Q: The target is an MxaD family protein from Mycobacteriales.
Target sequence: MARYIEETVFEAPRNVVYQLFADREGYSEFLPFTVKLVRPGATERQGVGAVHRIGVGPVGVKEEIIELVDGERIQYRVVGGLPVRSHIGTITLTDHPRGTAVHYSMESTPLIPVPDAVMVWVLRQSMSSLVVGAGREAARRGAAGRT
Starting binder: KNPLKRKLIKLLELLLKILKKYKKIVKNAGGGDDGAKVKAEFSQPLARAAWVAIHLYARIYNESRDDDDDDDDDDDEIKEIRRLLLRFLAEIAR

Modelled complex:
């Protein structure tokens, strides 16, 4: 089992940051990902139980939303498209003087033995472009709300 | 069987070259917004390549468990895969 954690501050109110991460179909507007809803959530379209396919070229993963706490936490798991026994992502949001403190963790257990250092490196690369792109978009939306 | 191991060896060699180039590019870009853009541009291709390599290794690992009769060619290719993984780890540590 390998774990990677990113902690950073997005320059936007917590509700803006939460909505940015919760509206996964919107990722294509500010990230180099194609996201399609494969199965709607039980009560809300992109809520708990929703499954998205997130694609980059010929590679795509299916992720299921397993927990939403409005304005505070989003948790999902991989349900297809990666060679893992388990992969869980958790985003936790708290208030910060400059906007929102974002704690994003990924935990992954590959199907075969892979050295932990290799897995941590892979997780960091997977998370990096998402966090950078989301942070820029959050700042843009936060600035637009102030004007 | 052997084509999958050969494909994994080639993929691991390419991944190592890309990792070395990535580290050089990131180091030259420095910090700040420009450095963050360079990181983002290269992170996803590297992550995709690494996941594909892990997937191919999983397939080879499962297939070799079904074939208990060892072959010198299979042992040599498995040794090369392990060697490349160790070099990859060393490059990460640097």
């Amino acid at each position: 089992m390998a774990r990677y954690i990113e902690e950073t501050v997005f320059e936007a109110p917590r509700n803006v940051v939460y909505q940015l991460f919760a509206d996964r179909e919107g990722y294509s507007e500010f990230l180099p990902f194609t996201v399609k809803l494969v199965r709607p959530g039980a009560t809300e379209r992109q809520g708990v139980g929703a499954v998205h396919r997130i694609g980059v070229g010929p590679v795509g993963v299916k992720e299921e939303i397993i927990e939403l706490v409005d304005g505070e936490r989003i948790q999902y798991r991989v349900v297809g498209g990666l060679p893992v026994r388990s992969h869980i992502g958790t985003i936790t949001l708290t208030d910060h003087p400059r906007g929102t403190a974002v704690h994003y963790s990924m935990e992954s257990t590959p199907l075969i033995p892979v050295p932990d250092a290799v897995m941590v490196w892979v997780l960091r690369q997977s998370m990096s472009s998402l966090v950078v792109g989301a942070g820029r978009e959050a700042a843009r939306r936060g600035a637009a709300g102030r004007t | 069987k052997n084509p999958l191991k050969r494909k994994l060896i080639k993929l691991l060699e390419l991944l190592l070259k890309i990792l070395k180039k990535y580290k050089k590019i990131v180091k030259n870009a420095g910090g700040g917004d420009d450095g963050a853009k360079v990181k983002a541009e290269f992170s996803q291709p590297l992550a995709r390549a690494a996941w594909v390599a892990i997937h191919l290794y999983a397939r080879i690992y499962n297939e070799s468990r079904d074939d208990d009769d060892d072959d010198d060619d299979d042992d040599d290719e498995i040794k090369e895969i392990r060697r490349l993984l160790l070099r990859f780890l060393a490059e990460i540590a640097r």
Structures and binding calls alike are computed, the calls resting on how predicted interfaces score, and nothing here is measured. The first mutant carries two changes, A47M in the binder's helix 2 and L89F in its helix 3. How does it compare with the parent, the best design so far?

A: It is predicted to bind more weakly, so the parent stays as it is. In the parent, A47 sits against the target's Q125 and S126, while L89 touches P115, A117 and V118. The model places neither M47 nor F89 with confidence. Both new side chains are larger, so crowding is a possible reason, but the pair can't be separated.

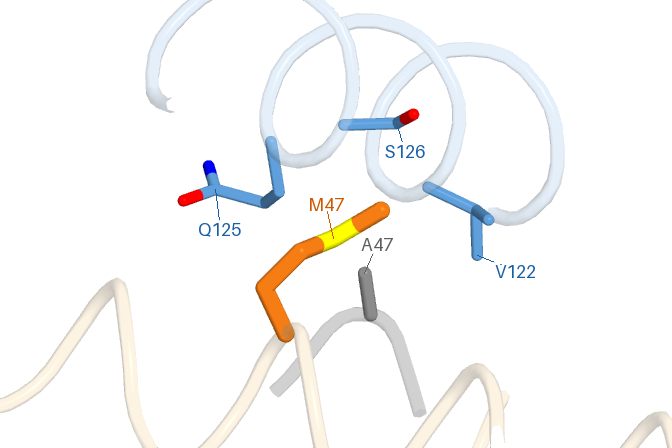
Close-up of A47M with the target's V122, Q125 and S126; the old side chain is gray, the new one orange and the target's residues blue. The close-ups each come from a single predicted structure, whose polar contacts are dashed; the discussion ignores those that don't recur across predictions.

Q: What about I18K in helix 1 together with H55Y in helix 2?

A: This mutant comes out ahead in the prediction and becomes the parent, with K18 and Y55 carried forward. Residue 18 has no steady contact with the target before or after. H55 rests on the target's P83, and Y55 does the same. An aromatic ring suits a proline surface, which may favor tyrosine, though the two changes were not tested apart. The binder's W51 also gains contact with the target's L123.

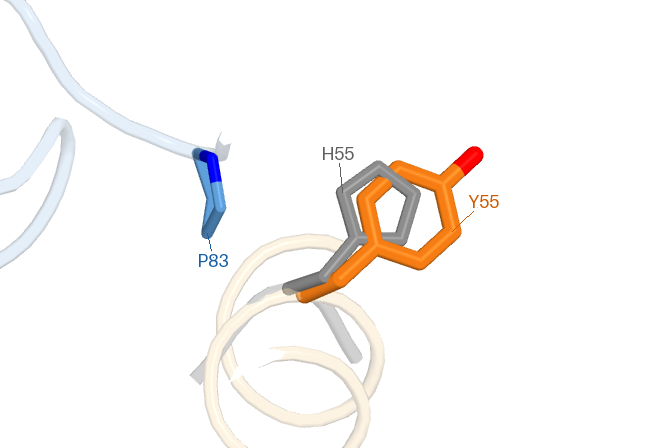
Close-up of H55Y with the target's P83.

Q: W51 lies in the middle of helix 2. What does W51I do?

A: Computed binding goes down by a large margin, and W51 stays. This tryptophan touches the target's L82, P83, V84, M119, V122 and L123, and hydrogen-bonds to S126. The model finds no reliable placement for I51. Isoleucine is greasy too, but it is smaller and its side chain can't hydrogen-bond, so it probably can't replace all that tryptophan does.

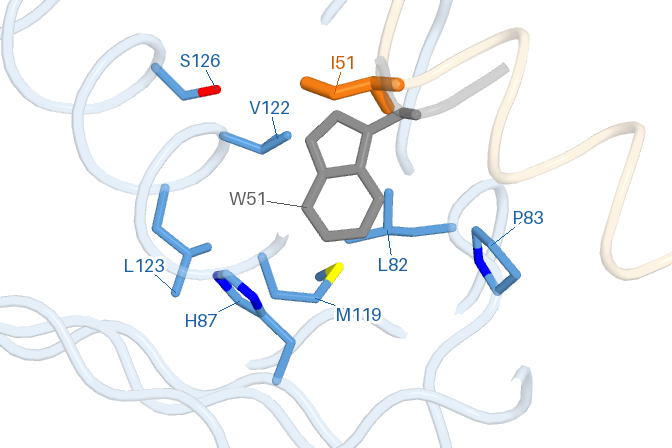
Close-up of W51I with the target's L82, P83, H87, M119, V122, L123 and S126.

Q: And W51I paired with Q44D, also in helix 2?

A: Predicted affinity is again much lower, and the parent is unchanged. Q44 packs against the target's F33 and S129, and hydrogen-bonds to S129 and to the backbone of S126. Neither D44 nor I51 is placed with confidence. Since W51I is already very costly alone, this result says little about Q44D itself.

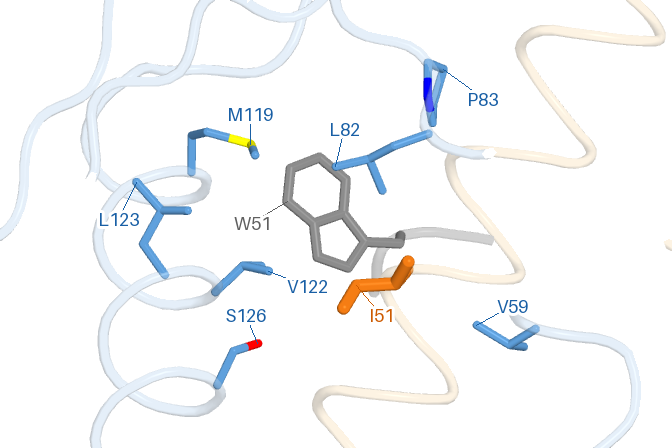
Close-up of W51I, from the mutant that also carries Q44D, with the target's V59, L82, P83, M119, V122, L123 and S126.

Q: Does W51I fare differently alongside L89V in helix 3?

A: No, this mutant also falls far behind in the prediction. L89 leans on the target's V118 in this parent, and the placements of V89 and I51 are both uncertain. The loss of the tryptophan is enough to account for the drop, so the effect of L89V stays hidden.

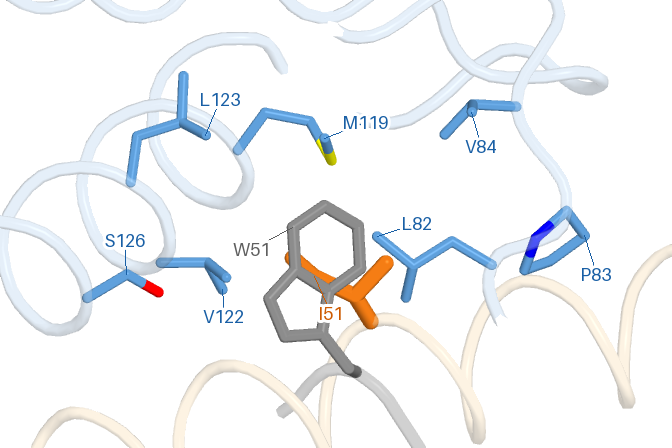
Close-up of W51I, from the mutant that also carries L89V, with the target's L82, P83, V84, M119, V122, L123 and S126.

Q: Tyrosine is closer in character to tryptophan. How does W51Y do?

A: It too is predicted to bind far more weakly, so W51 remains. Tyrosine keeps an aromatic ring and a polar group, yet the model can't place Y51 reliably among the residues that W51 covers. Since isoleucine and tyrosine are both smaller than tryptophan, sheer size is a likely part of what this spot needs.

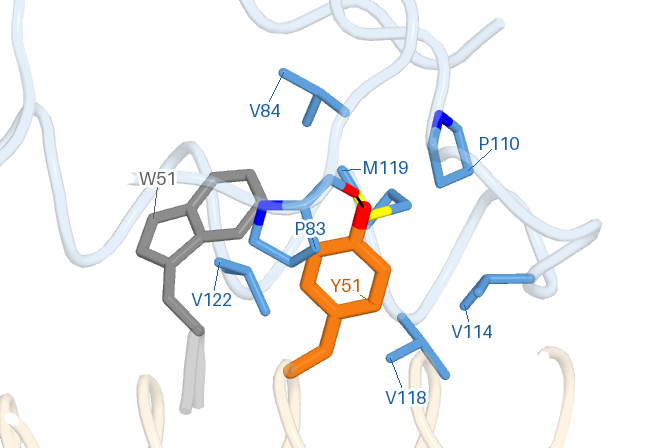
Close-up of W51Y with the target's P83, V84, P110, V114, V118, M119 and V122.

Q: R48 is one turn before W51 on helix 2. What happens with R48I?

A: Computed binding goes up by a large margin, and I48 joins the parent. R48 lies against the target's V56, whereas I48 shows no steady contact of its own. The gains appear elsewhere: the binder's I54 now reaches the target's V114, and I92 reaches V118. One plausible reason is that a charged side chain is poorly matched to a greasy neighbor such as V56, and isoleucine removes that charge.

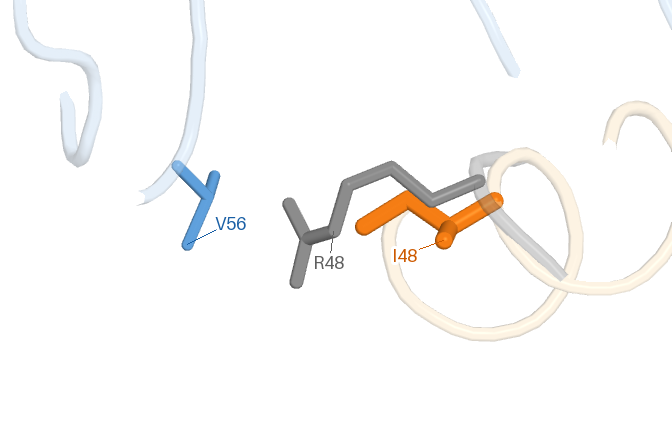
Close-up of R48I with the target's V56.

Q: On helix 3, F88 faces the target. What does F88Y do?

A: The mutant comes out far behind in the prediction, and F88 is kept. F88 packs against the target's W121, and the model has no trustworthy position for Y88. The change adds little more than a hydroxyl group, so the likely problem is a polar group brought into a greasy contact.

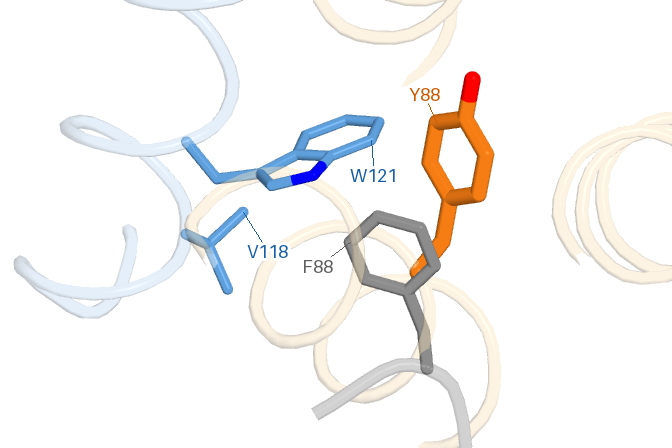
Close-up of F88Y, laid onto the earlier design's pose, with the target's V118 and W121.

Q: I54 is in helix 2, near the target's P83 and V114. How does I54F compare?

A: It is predicted to bind much more weakly, although the new side chain makes more contacts. F54 touches I112, V114, V118, M119 and V122 on the target, and the binder's Q44 gains packing on P32 and a hydrogen bond to its backbone. In exchange, Y55 loses P83 and A58 loses I112. The bulkier ring may disturb its neighbors, but the contacts alone don't explain so large a drop. I54 stays.

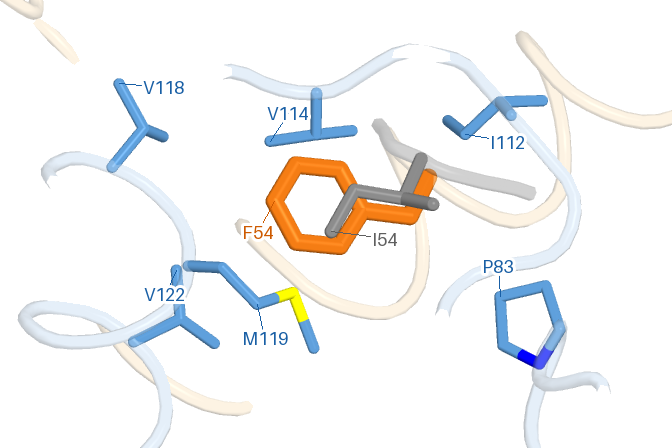
Close-up of I54F with the target's P83, I112, V114, V118, M119 and V122.

Q: What if L89 is cut back, as L89A alone?

A: Predicted affinity is higher, and A89 enters the parent. L89 packs on the target's P115 and V118, while A89 only grazes V118. W51 also loses L123, and I54 loses V114. Against that, the binder's Y22 gains a hydrogen bond to the target's Q125, and Q44 packs on S129. The smaller side chain may let the helices settle better, though that is a guess from size.

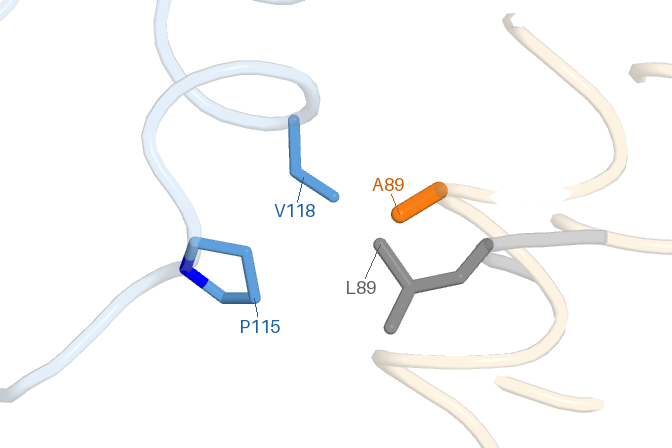
Close-up of L89A with the target's P115 and V118.

Q: One mutant makes four changes: A36L and S43F in helix 2, F88L and I92A in helix 3. Where does it land?

A: Far behind the parent in the prediction, so none of the four is kept. In the parent, A36 only brushes the target's V132, S43 packs on and hydrogen-bonds to Q125, and F88 and I92 both press on V118 and W121. No replacement gets a confident placement. Swapping F88 for a side chain without a ring and shrinking I92 would both be expected to weaken the greasy contact with W121, but the shares can't be divided.

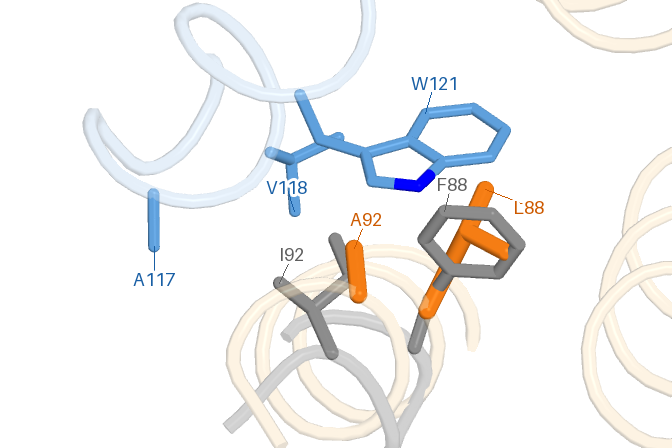
Close-up of F88L and I92A, laid onto the earlier design's pose, with the target's A117, V118 and W121.

Q: How does I54F behave in this parent when it comes with A40M, also in helix 2?

A: Computed binding is about level with the parent, which is retained. M40 adds the target's S129 and G133 to the V132 contact that A40 already has. F54 again reaches I112, V114, V118, M119 and V122, while Q44 loses S129, I48 loses P58 and A58 loses I112. I54F was very costly earlier. Either A40M or the A89 now in the parent might offset it, and the prediction can't say which.

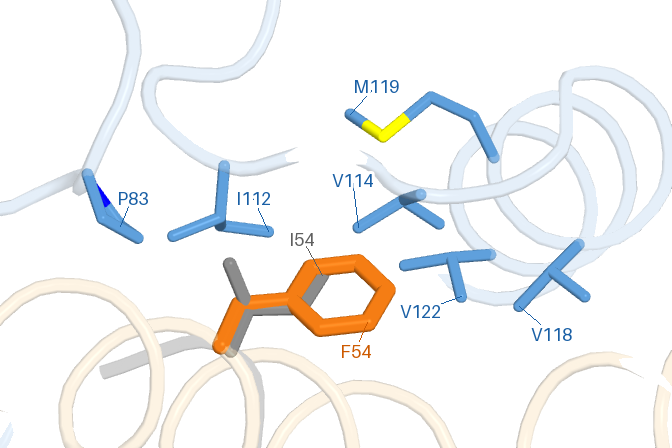
Close-up of I54F, from the mutant that also carries A40M, with the target's P83, I112, V114, V118, M119 and V122.

Q: And S43G, which strips the side chain from residue 43?

A: The mutant comes out behind in the prediction, and S43 stays. Serine's packing and hydrogen bond to the target's Q125 shrink to a faint touch, and A47 loses S126, though I54 regains V114. The lost polar contact is a reasonable explanation. Glycine also tends to loosen a helix.

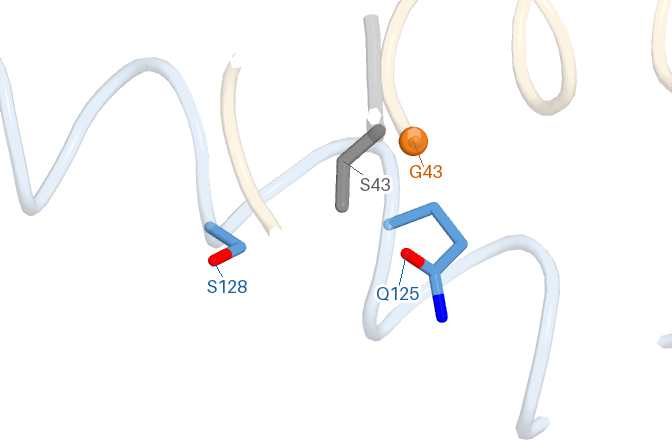
Close-up of S43G with the target's Q125 and S128.

Q: What does E63D do, toward the end of helix 2?

A: Almost nothing: predicted binding is unchanged, and the parent keeps E63. Neither side chain has a steady contact with the target, and both carry the same negative charge, so a flat result is unsurprising.

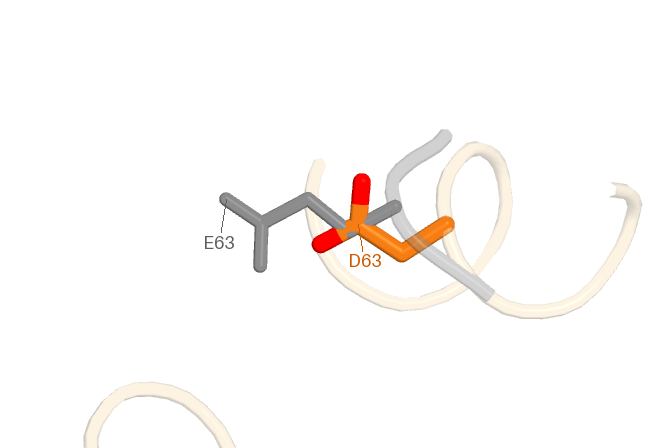
Close-up of E63D, with no target residue near enough to be drawn.

Q: Y61 does touch the target. How does Y61V turn out?

A: It is also a near tie in the prediction, and Y61 is kept. Y61 packs on the target's I112 and P113; V61 holds only I112, while W51 regains L123. The contact with I112 seems not to need an aromatic ring.

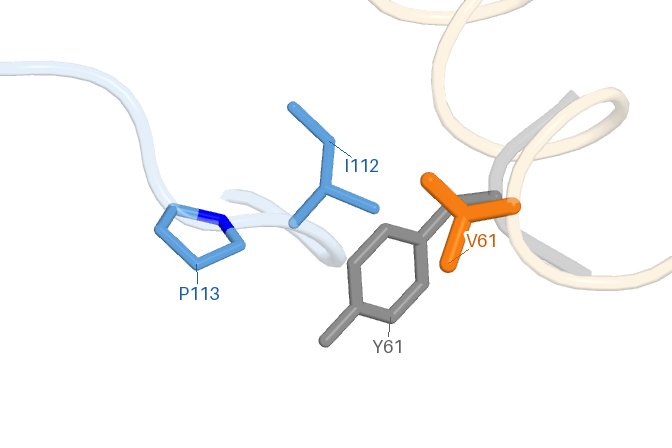
Close-up of Y61V with the target's I112 and P113.

Q: Another mutant carries S43Y and A47S in helix 2, with L86W and I92L in helix 3. What is its result?

A: It is predicted to bind more tightly, and all four changes pass to the parent. Y43 and S47 each touch the target's W121 and Q125, W86 gains P115 where L86 had no steady contact, and L92 keeps V118 and W121. Y55 also hydrogen-bonds to the backbone of G60. The cost is L19's contact with W121 and Y22's hydrogen bond to Q125. Added aromatic surface may help, but no single change can be credited.

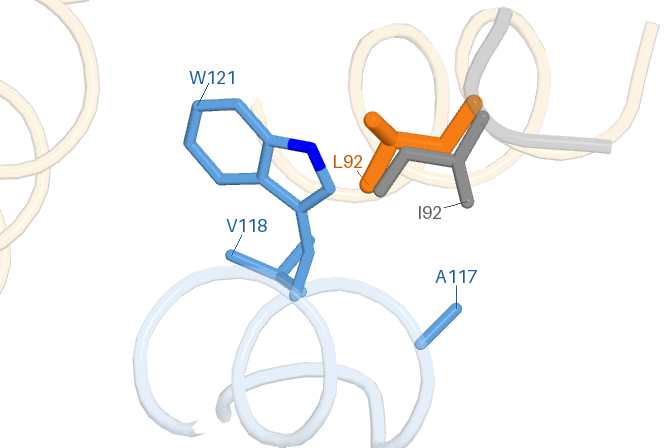
Close-up of I92L, from the mutant that also carries S43Y, A47S and L86W, with the target's A117, V118 and W121.

Q: With serine now at 47, what does S47M do?

A: Predicted affinity is far lower, so S47 stays. M47 keeps W121 and Q125 and adds V122 and S126, and A58 gains I112, so the contacts don't explain the loss. Methionine's greater bulk at a tight spot is a possible cause.

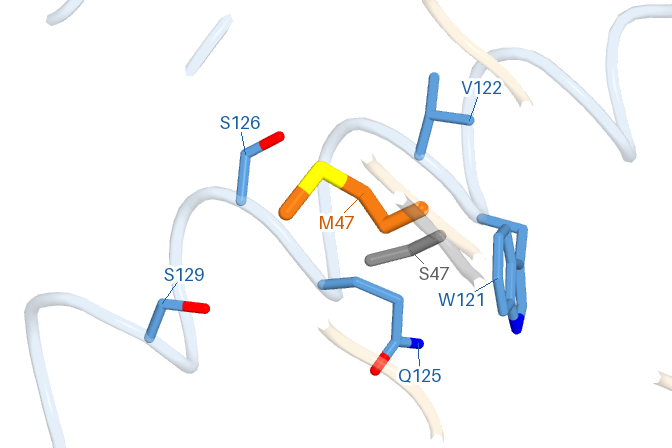
Close-up of S47M with the target's W121, V122, Q125, S126 and S129.

Q: Which design is the overall best, then?

A: It is the parent that S47M failed to displace, with I18K, S43Y, A47S, R48I, H55Y, L86W, L89A and I92L, and it is predicted to bind far more tightly than the start.
Final binder: KNPLKRKLIKLLELLLKKLKKYKKIVKNAGGGDDGAKVKAEFYQPLSIAAWVAIYLYARIYNESRDDDDDDDDDDDEIKEIRRLLWRFAAELAR

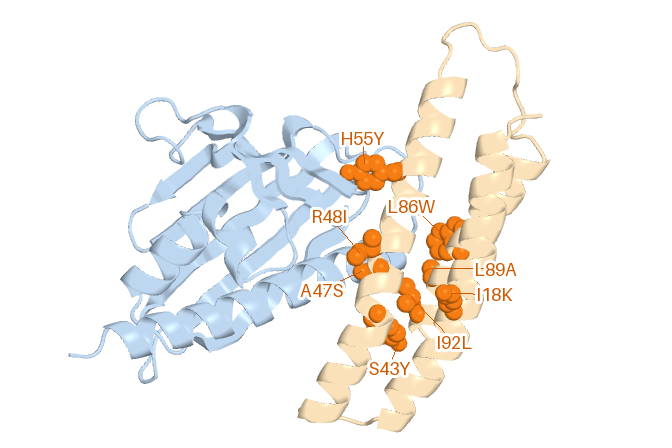
The whole final complex, with the target pale blue, the binder pale orange and the side chains that differ from the start as orange spheres.

Q: What does this target want from a binder?

A: The predictions favor a greasy, partly aromatic face built from helices 2 and 3. W51 is its anchor, covering the target's L82, M119, V122 and L123 and hydrogen-bonding to S126; every mutant without it falls far behind. F88 should stay phenylalanine, since tyrosine is very costly there, and leucine belongs to a losing group. Along with L92, it holds V118 and W121.

Position 48 favors isoleucine over a charged arginine beside V56. Position 47 seems to want a small side chain: methionine loses alone and in a pair. Position 89 favors alanine over leucine, and nothing larger has helped. At 43, glycine is worse than serine, while tyrosine does well only as part of a group. Y55, near P83 and G60, also arrives in a winning pair, so its own share is unproven.

What to avoid is shrinking W51, putting a polar group on F88, adding bulk at 47, or counting contacts as proof: I54F and S47M both gain some and still fall far behind their parents. Positions 61 and 63 tolerate the changes tried, so they matter less.